Client: What is the target, and where is the site?

Consultant: It is S-ribosylhomocysteine lyase (LuxS), from a bacterium of the Terrabacteria group. The site spans several helices and their adjoining loops, with a largely basic stretch on one side and an acidic patch on the other.

Client: The target sequence is: MKKEVTVESFELDHTIVKAPYIRLISEEVGPKGDIITNFDIRLIQPNENAMDTAGLHTIEHLLAKLIRQRIDGLIDCSPFGCRTGFHMIMWGKQDSEKIAQVIKSSLEEIAEGITWEDVPGTTIESCGNYKDHSLHSAKEWAKLILSQGISTDAFERKPI

The starting binder, a nanobody, is: QVQLQESGGGLVQPGGSLRLSCSASGSIFRINTMGWYRQALGKQRELVANIRRRGGAFYIDSVKGRFTISRDNAKNMVYLQMNSLKPEDTAVYFCNADATLPGEPGREYFYWGQGTQVTVSS

Predicted structure:
């Protein structure tokens, strides 16, 4: 029996998606029955633009805190290498509309309420590239993404 | 260890008001953000409002104009004044704090209270 040697993102046609969106990638069942749910948090239209590294980095640090304040079970939320979004990993089964609400509310707080003091992990001890941050850029990306609307569907816009 | 204690919940008629209070105690170096979350029966916990150490506040849309968050840093207290209450505001309200402990610079921990029931009903 052969195993397929590929990753899910290679099978997604990035030319037909319409960002920003939340997409359920998979639900994985472990050997003891635990469920891991994977989401594609696509904030920037693939192949059209990408977040600058400093803005993306600041959003990453903020989302790590803001998501955990809103929902239990976050394992990780890491940026894609192409800088168009995040891979979000959760314990348990998760509702995509609920995840979209969590991401939307987190970006709203970034846009309106967050100050530099609120960004976690910005010291040389707590961050691998502590100088590569921009709260200004993070806020401008958050505002743009929110103005476009976060869809619960990757292919047909259903903004919340 | 940091302990949060809420008070001020209760039963109120639609259009009424309540004021929630939360005190933080224990071994605390600094409290960064304090906030109020709520969980209605059968629903997930949601942010209501939070307030930064220097006074900047954030509110979800459904409570803007009706709720006011404030804090007293000297007393490690946070307050939520809830006016024009609606049945949809019925929930358990939880205090949350993001705090740094003595001897642990650069590390932040979330703390939660046990909750106070707010019921808005005729």
């Amino acid at each position: 029996m052969k195993k397929e040697v590929t990753v899910e993102s290679f099978e997604l046609d990035h030319t037909i998606v319409k960002a920003p969106y939340i997409r359920l990638i998979s639900e994985e069942v472990g050997p003891k029955g635990d469920i891991i749910t994977n989401f594609d948090i696509r904030l920037i239209q693939p192949n059209e633009n990408a977040m600058d590294t400093a803005g993306l980095h600041t959003i990453e640090h903020l989302l790590a805190k803001l998501i955990r304040q809103r929902i239990d079970g976050l394992i990780d939320c890491s940026p894609f290498g192409c800088r168009t979004g995040f891979h979000m990993i959760m314990w348990g089964k998760q509702d995509s509309e609920k995840i979209a609400q969590v991401i939307k509310s987190s970006l709203e707080e970034i846009a309106e309420g967050i100050t530099w003091e609120d960004v976690p992990g910005t010291t040389i001890e707590s961050c691998g590239n502590y100088k590569d941050h921009s709260l200004h850029s993070a806020k401008e990306w958050a505002k743009l993404i929110l103005s476009q609307g976060i869809s619960t569907d990757a292919f047909e816009r259903k903004p919340i | 260890q940091v302990q949060l204690q809420e008070s001020g919940g209760g039963l109120v008629q639609p259009g009424g008001s309540l004021r929630l209070s939360c005190s933080a105690s224990g071994s605390i170096f600094r409290i960064n953000t304090m906030g109020w979350y709520r969980q209605a029966l059968g629903k997930q916990r949601e942010l209501v409002a939070n307030i930064r150490r220097r006074g900047g506040a954030f509110y979800i849309d459904s409570v803007k104009g009706r709720f006011t968050i404030s804090r007293d840093n000297a007393k490690n207290m946070v307050y939520l004044q809830m006016n024009s209450l609606k049945p949809e505001d019925t929930a358990v309200y939880f205090c949350n704090a993001d705090a740094t402990l003595p001897g642990e610079p650069g590390r932040e921990y979330f703390y939660w209270g046990q909750g106070t029931q707010v019921t808005v009903s005729s």

How should I read your answers?

Consultant: All structures and binding effects here are computed, and none of these binders has been made or assayed. Numbering runs sequentially along each chain, without an antibody scheme. Each round is compared with the current lead, the best design so far, which at first is the starting nanobody.

Client: What does the binder mutation N50K, in CDR2, do?

Consultant: It is predicted to be deleterious. N50 hydrogen-bonds to target E109. The lysine makes a salt bridge there and a hydrogen bond to target Q69, but it also approaches the like charge of target R70. In the framework, binder R45 loses its salt bridge to target D72, and binder Q44 leaves target I71 and K98. These costs may outweigh the gain, and the starting design stays.

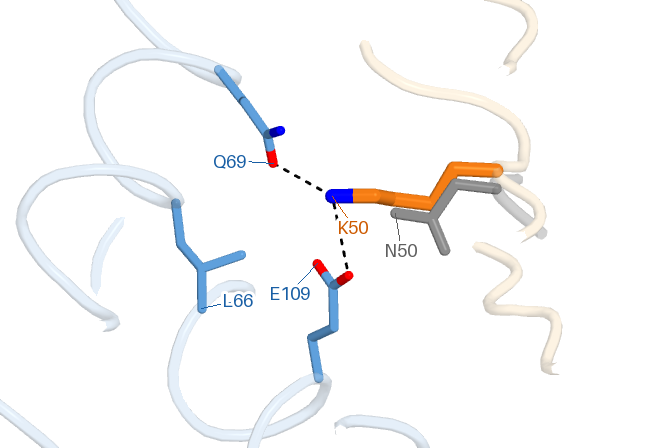
N50K with target L66, Q69 and E109; in the close-ups, the old side chain is gray, the new one orange and the target's residues blue. These views use one predicted model apiece and draw its polar contacts as dashes; the text goes by what most predictions agree on, which may be fewer bonds.

Client: And N32R, in CDR1?

Consultant: The calculation favors it, and it becomes the current lead. N32 has no lasting target contact, whereas the longer arginine lies against target E117, in the acidic patch. The pose shifts: binder Y37 and R45 gain hydrogen bonds to target Q69, while binder R54 gives up its salt bridge to E117. The benefit may come partly from this repositioning.

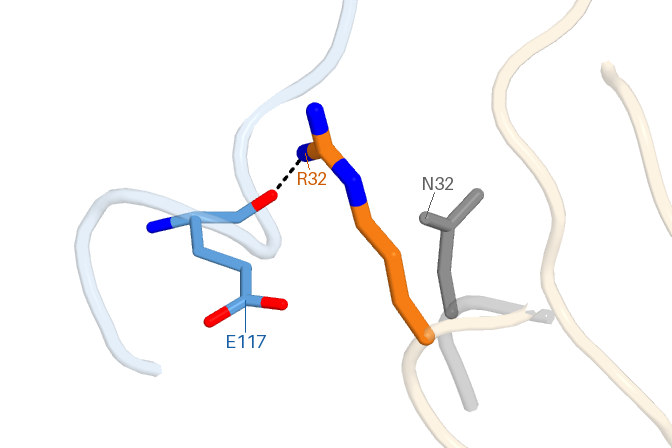
N32R beside target E117.

Client: What about R52T, in CDR2?

Consultant: That is expected to reduce affinity sharply. R52 forms salt bridges with target E109 and D118 and hydrogen-bonds to the backbone of target G113. With threonine, no reliable binding arrangement emerges. A short, uncharged side chain presumably cannot bridge these acidic groups, so R52 stays.

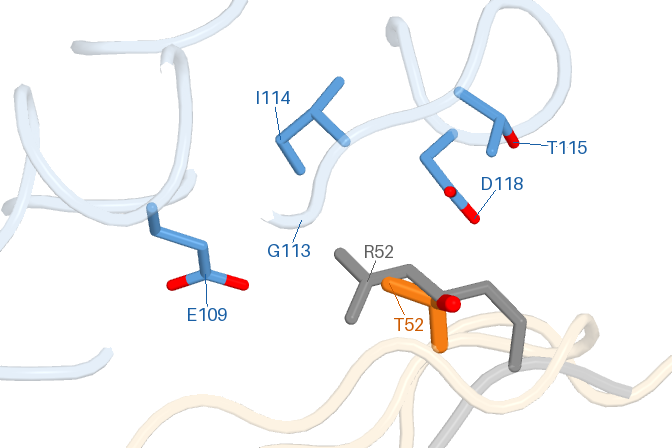
R52T among target E109, G113, I114, T115 and D118.

Client: How does R32N/N50Q fare?

Consultant: It is strongly disfavored by the calculation. Reverting to N32 removes the contact with target E117, and Q50 hydrogen-bonds to target Q69 instead of E109. The pose moves, and binder T33 loses its hydrogen bond to target D118. The hold on the acidic patch seems to suffer, though the mutations' shares cannot be separated. Neither is kept.

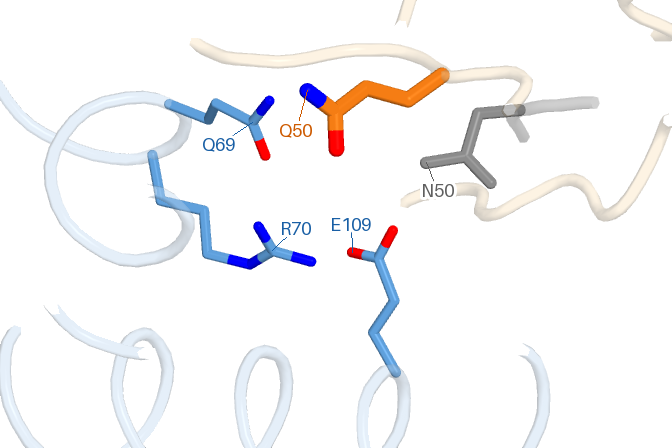
N50Q with target Q69, R70 and E109.

Client: What happens with D98G, in CDR3?

Consultant: The prediction is markedly deleterious. D98 forms a salt bridge with target K65, which glycine cannot replace. Binder E108 pairs with K65 in the shifted pose, but binder Y37 and R45 lose their hydrogen bonds to target Q69. I infer that D98 helps position the nanobody, and it remains in place.

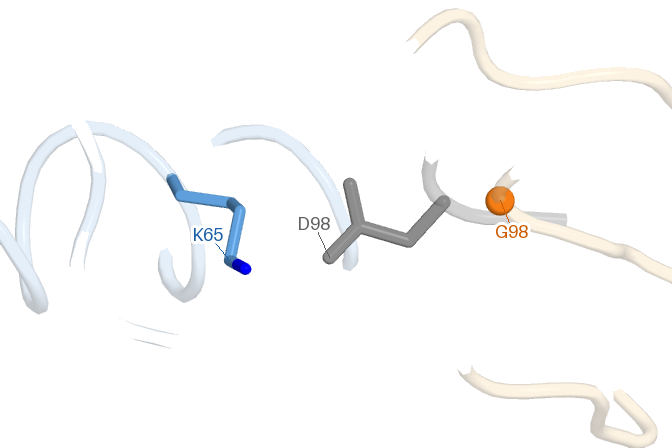
D98G next to target K65.

Client: And N50K on the design that carries R32?

Consultant: Here it is expected to enhance affinity, making N32R/N50K the current lead. The hydrogen bond to target E109 becomes a salt bridge, which binder R52 relinquishes, and K50 also hydrogen-bonds to the backbone of target G113. Binder L47 settles against E109, and binder Q44 against target V102. Unlike in the first round, no close approach to target R70 appears. The pose adopted with R32 probably aims the lysine more suitably, so a mutation's value depends on its background.

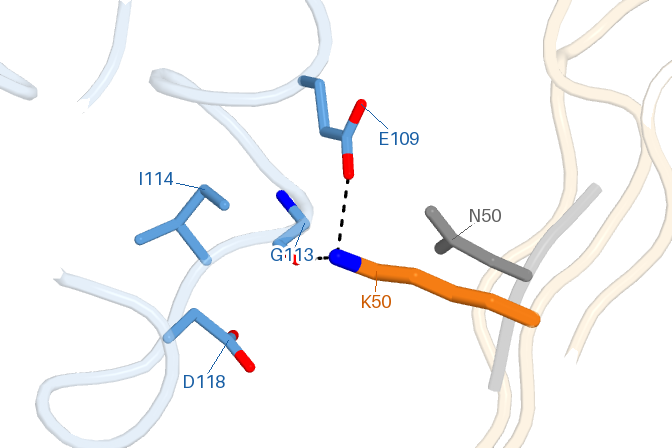
N50K with target E109, G113, I114 and D118.

Client: What does F110G do in CDR3?

Consultant: The calculation disfavors it, so it is dropped. The F110 ring rests against target K65 and Q69, while glycine makes no steady contact. Binder E108 also loses touch with target P120. Lysine and glutamine have nonpolar stems, and leaving them uncovered is a plausible cost.

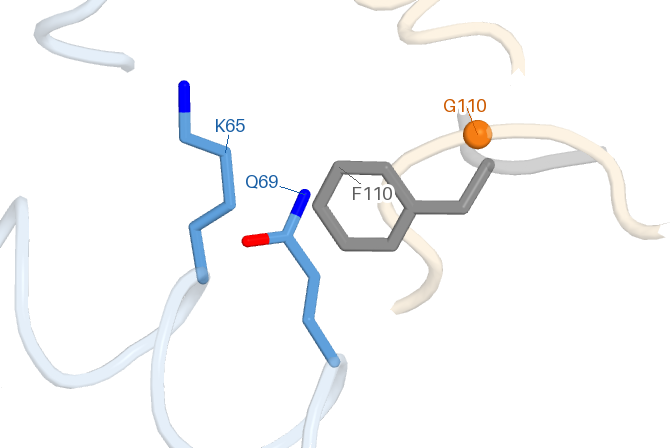
F110G beside target K65 and Q69.

Client: How about G106A, in the same loop?

Consultant: It is predicted to be strongly deleterious and is not kept. G106 only grazes target G121 and S126, whereas alanine contacts target K65 in an altered pose. Binder R32 loses its hydrogen bond to the backbone of target E117, and binder G42 and Q44 leave target K98 and V102. Glycine may permit a loop shape that even a methyl group disturbs.

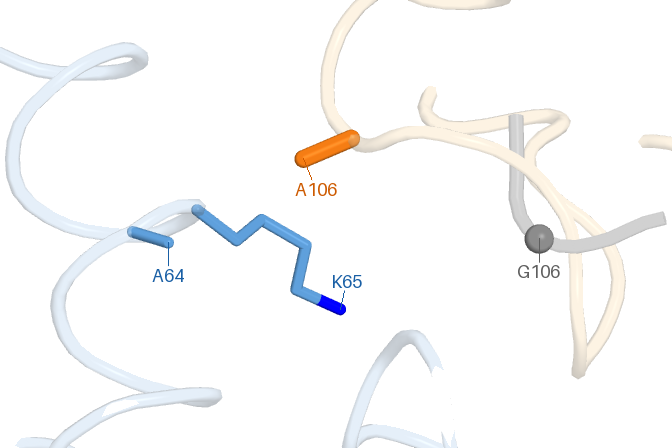
G106A with target A64 and K65, the old binder laid onto the new pose.

Client: What is the outcome for R52D?

Consultant: Affinity is expected to fall, so arginine stays. R52 pairs with target D118, touches T115 and hydrogen-bonds to the G113 backbone. Aspartate, short and negative amid acidic residues, maintains none of this. Binder R32 picks up a salt bridge to D118, which, along with K50, may explain why the penalty is milder than for threonine in the earlier background.

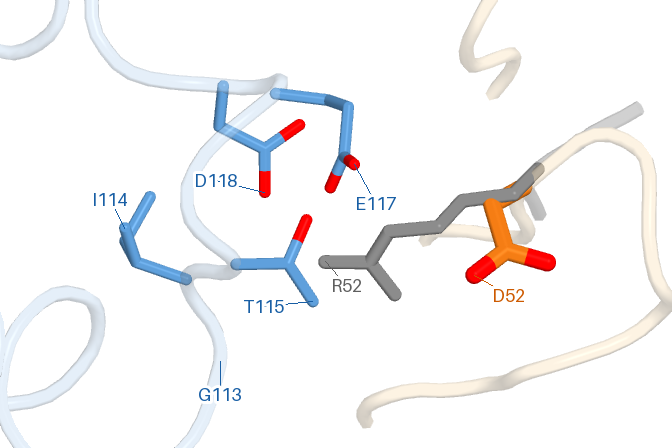
R52D among target G113, I114, T115, E117 and D118.

Client: And R32H?

Consultant: The calculation disfavors it heavily, and R32 is retained. Arginine hydrogen-bonds to the backbone of target E117, despite lying near the positive target K65. Histidine finds no stable partner, and binder R45, L47 and E108 lose contacts too. Like asparagine, it is shorter and mostly uncharged, suggesting that reach, charge or both matter here.

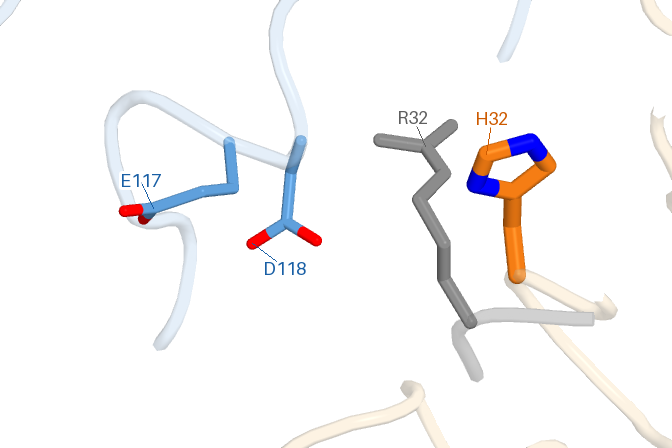
R32H near target E117 and D118.

Client: What about F58D/D98Y, across CDR2 and CDR3?

Consultant: The pair is predicted to be severely deleterious, with no dependable pose, and is discarded. F58 lies across target E109, E112 and G113, where aspartate would bring like charges together. Tyrosine at 98 forfeits the salt bridge to target K65. Either could contribute.

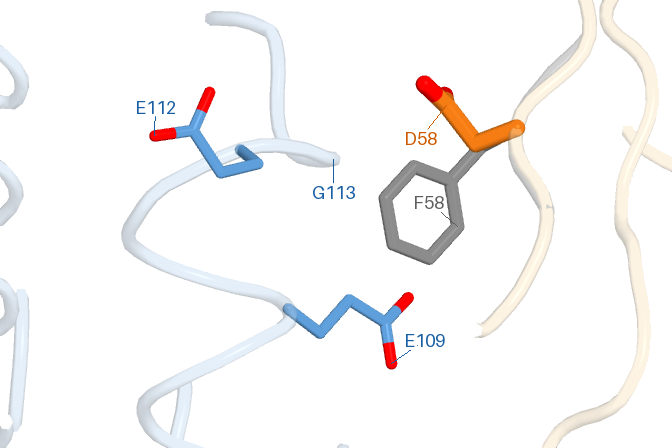
F58D with target E109, E112 and G113, the variant laid onto the earlier design's pose.

Client: What comes of E108R, in the binder's CDR3?

Consultant: A large reduction in affinity is expected, so it is not adopted. Binder E108 sits against target K65 and P120, and with arginine the complex cannot be placed with confidence. A bulky positive group beside K65 is a likely cause.

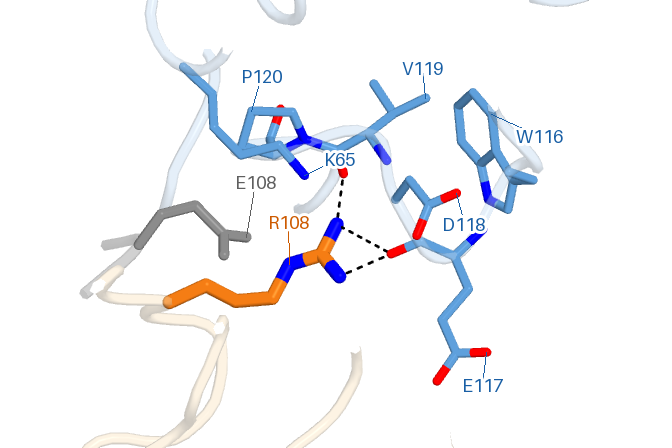
Binder E108R with target K65, W116, E117, D118, V119 and P120.

Client: How does R52K compare?

Consultant: It is predicted to be neutral, leaving the current lead unchanged. Lysine keeps the salt bridge to target D118, adds one to E117, and hydrogen-bonds to T115 instead of the G113 backbone. Binder R32 loses its hydrogen bond to the E117 backbone. Either long, positive side chain appears to serve at 52.

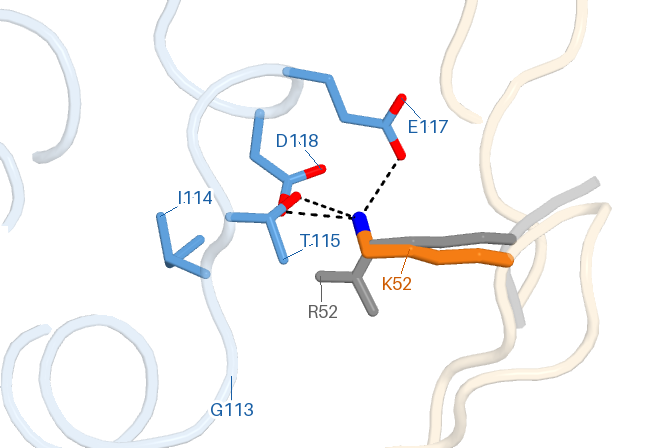
R52K among target G113, I114, T115, E117 and D118.

Client: And E108L/F110L, both in CDR3?

Consultant: This pair is predicted to be beneficial and joins the current lead. L108 touches target K65 and P120, as the glutamate did, while L110 keeps the phenylalanine's contact with K65 but not Q69. Binder P102 gains a backbone-to-backbone hydrogen bond with target T122. Leucines may suit the proline ring and lysine stem, letting the loop settle, but neither mutation can be credited alone.

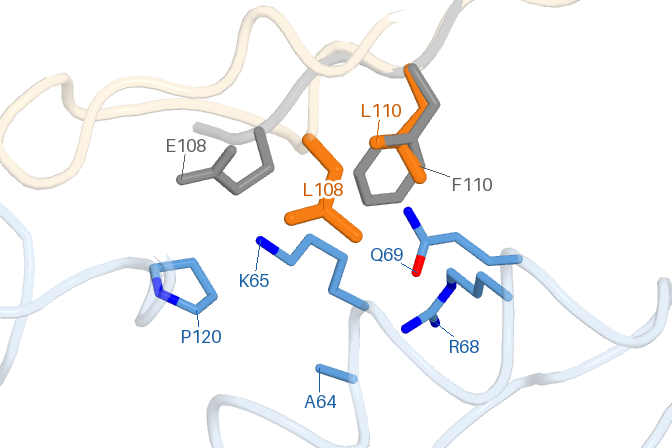
E108L/F110L with target A64, K65, R68, Q69 and P120.

Client: What does R52S/F58L do in CDR2?

Consultant: It is disfavored by the calculation and set aside. Serine loses the arginine's links to target G113 and D118. Leucine still touches G113, but no longer covers target E109 and E112 as the ring did. Binder P102 also loses its hydrogen bond to target T122. Both mutations thin the interface, so the penalty may be shared.

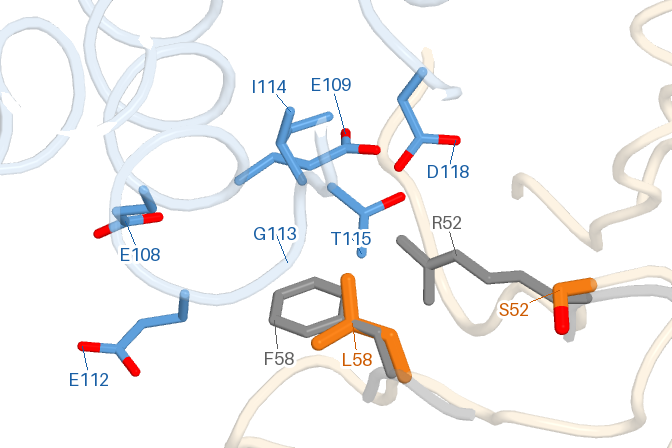
R52S/F58L with target E108, E109, E112, G113, I114, T115 and D118.

Client: What about G103S/L110A, in CDR3?

Consultant: Expected affinity is greatly reduced, and neither is carried forward. The backbone of G103 hydrogen-bonds to target T123 and L110 leans on target K65, but neither replacement holds a contact. Binder L108 comes away from K65 and P120, and P102 from T122. The loop seems to lose its seating, through either mutation or both.

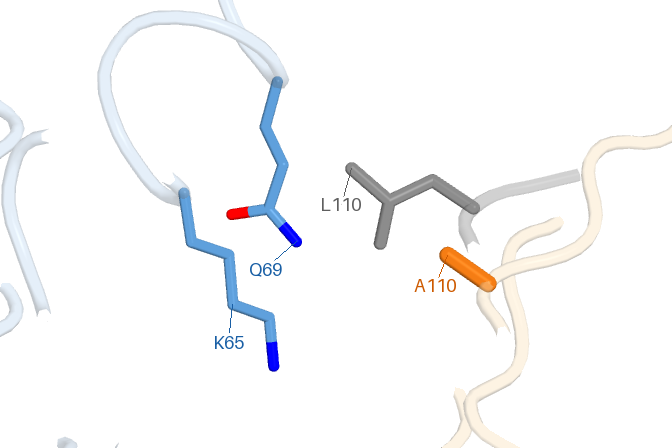
L110A beside target K65 and Q69.

Client: And T33Q, in CDR1?

Consultant: The calculation finds it neutral, so T33 stays. Threonine only brushes target D118, whereas glutamine hydrogen-bonds to it, and binder R52 gains contact with target T115. The contacts do not explain why these additions bring no predicted benefit.

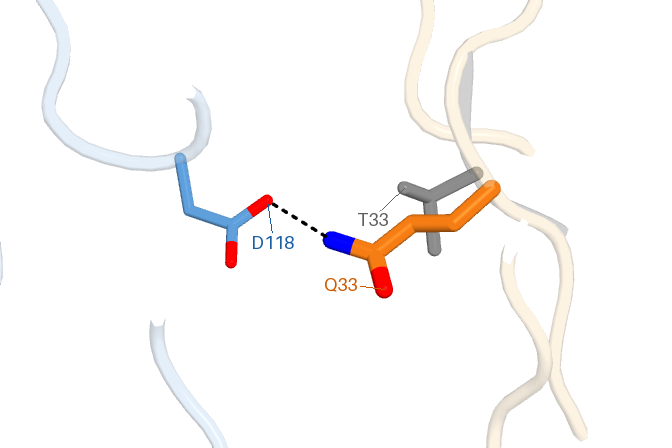
T33Q next to target D118.

Client: How does R52K/P102A fare?

Consultant: Affinity is expected to stay about the same, and so the current lead stands. K52 again pairs with target E117 and D118 and hydrogen-bonds to T115. In CDR3, the backbone hydrogen bonds from P102 to target G121 and T122 give way to one from A102 to target S126. Since R52K alone is neutral in an earlier background, alanine is probably tolerated too.

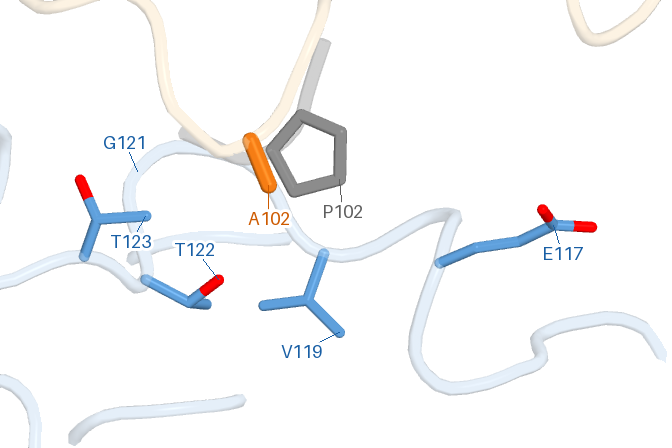
P102A with target E117, V119, G121, T122 and T123.

Client: Which design is best overall?

Consultant: The one carrying N32R/N50K/E108L/F110L. The calculation favors it by a wide margin over the start, and its modelled interface is confident. Its sequence is: QVQLQESGGGLVQPGGSLRLSCSASGSIFRIRTMGWYRQALGKQRELVAKIRRRGGAFYIDSVKGRFTISRDNAKNMVYLQMNSLKPEDTAVYFCNADATLPGEPGRLYLYWGQGTQVTVSS

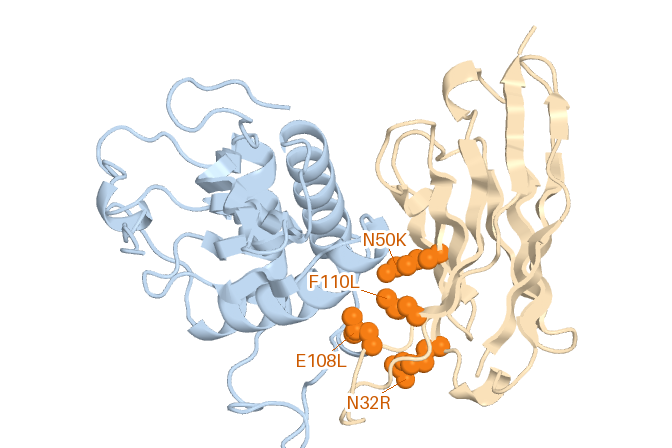
The whole final complex, with the target pale blue, the binder pale orange and the side chains that differ from the start as orange spheres.

Client: So what does this target want from a binder?

Consultant: The predictions favor long, positive side chains facing its acidic patch: arginine at binder 32 against target E117, lysine at 50 against E109 once R32 is present, and arginine or lysine at 52 against D118. Binder F58 covers the neighboring E109, E112 and G113, although its own contribution is never isolated.

Around target K65, they favor aspartate at binder 98 and, taken together, leucines at 108 and 110, with L108 also meeting target P120. The CDR3 backbone at 102 and 103 hydrogen-bonds to target G121 through T123. The framework completes the interface, with binder Y37, R45 and W112 around target Q69, R45 paired with target D72, and binder G42 and Q44 at target K98 and V102.

The predictions argue against short or acidic residues at binder 52, asparagine or histidine at 32, arginine at 108, stripping the side chain from 98 or 110, and even the small step from glycine to alanine at 106.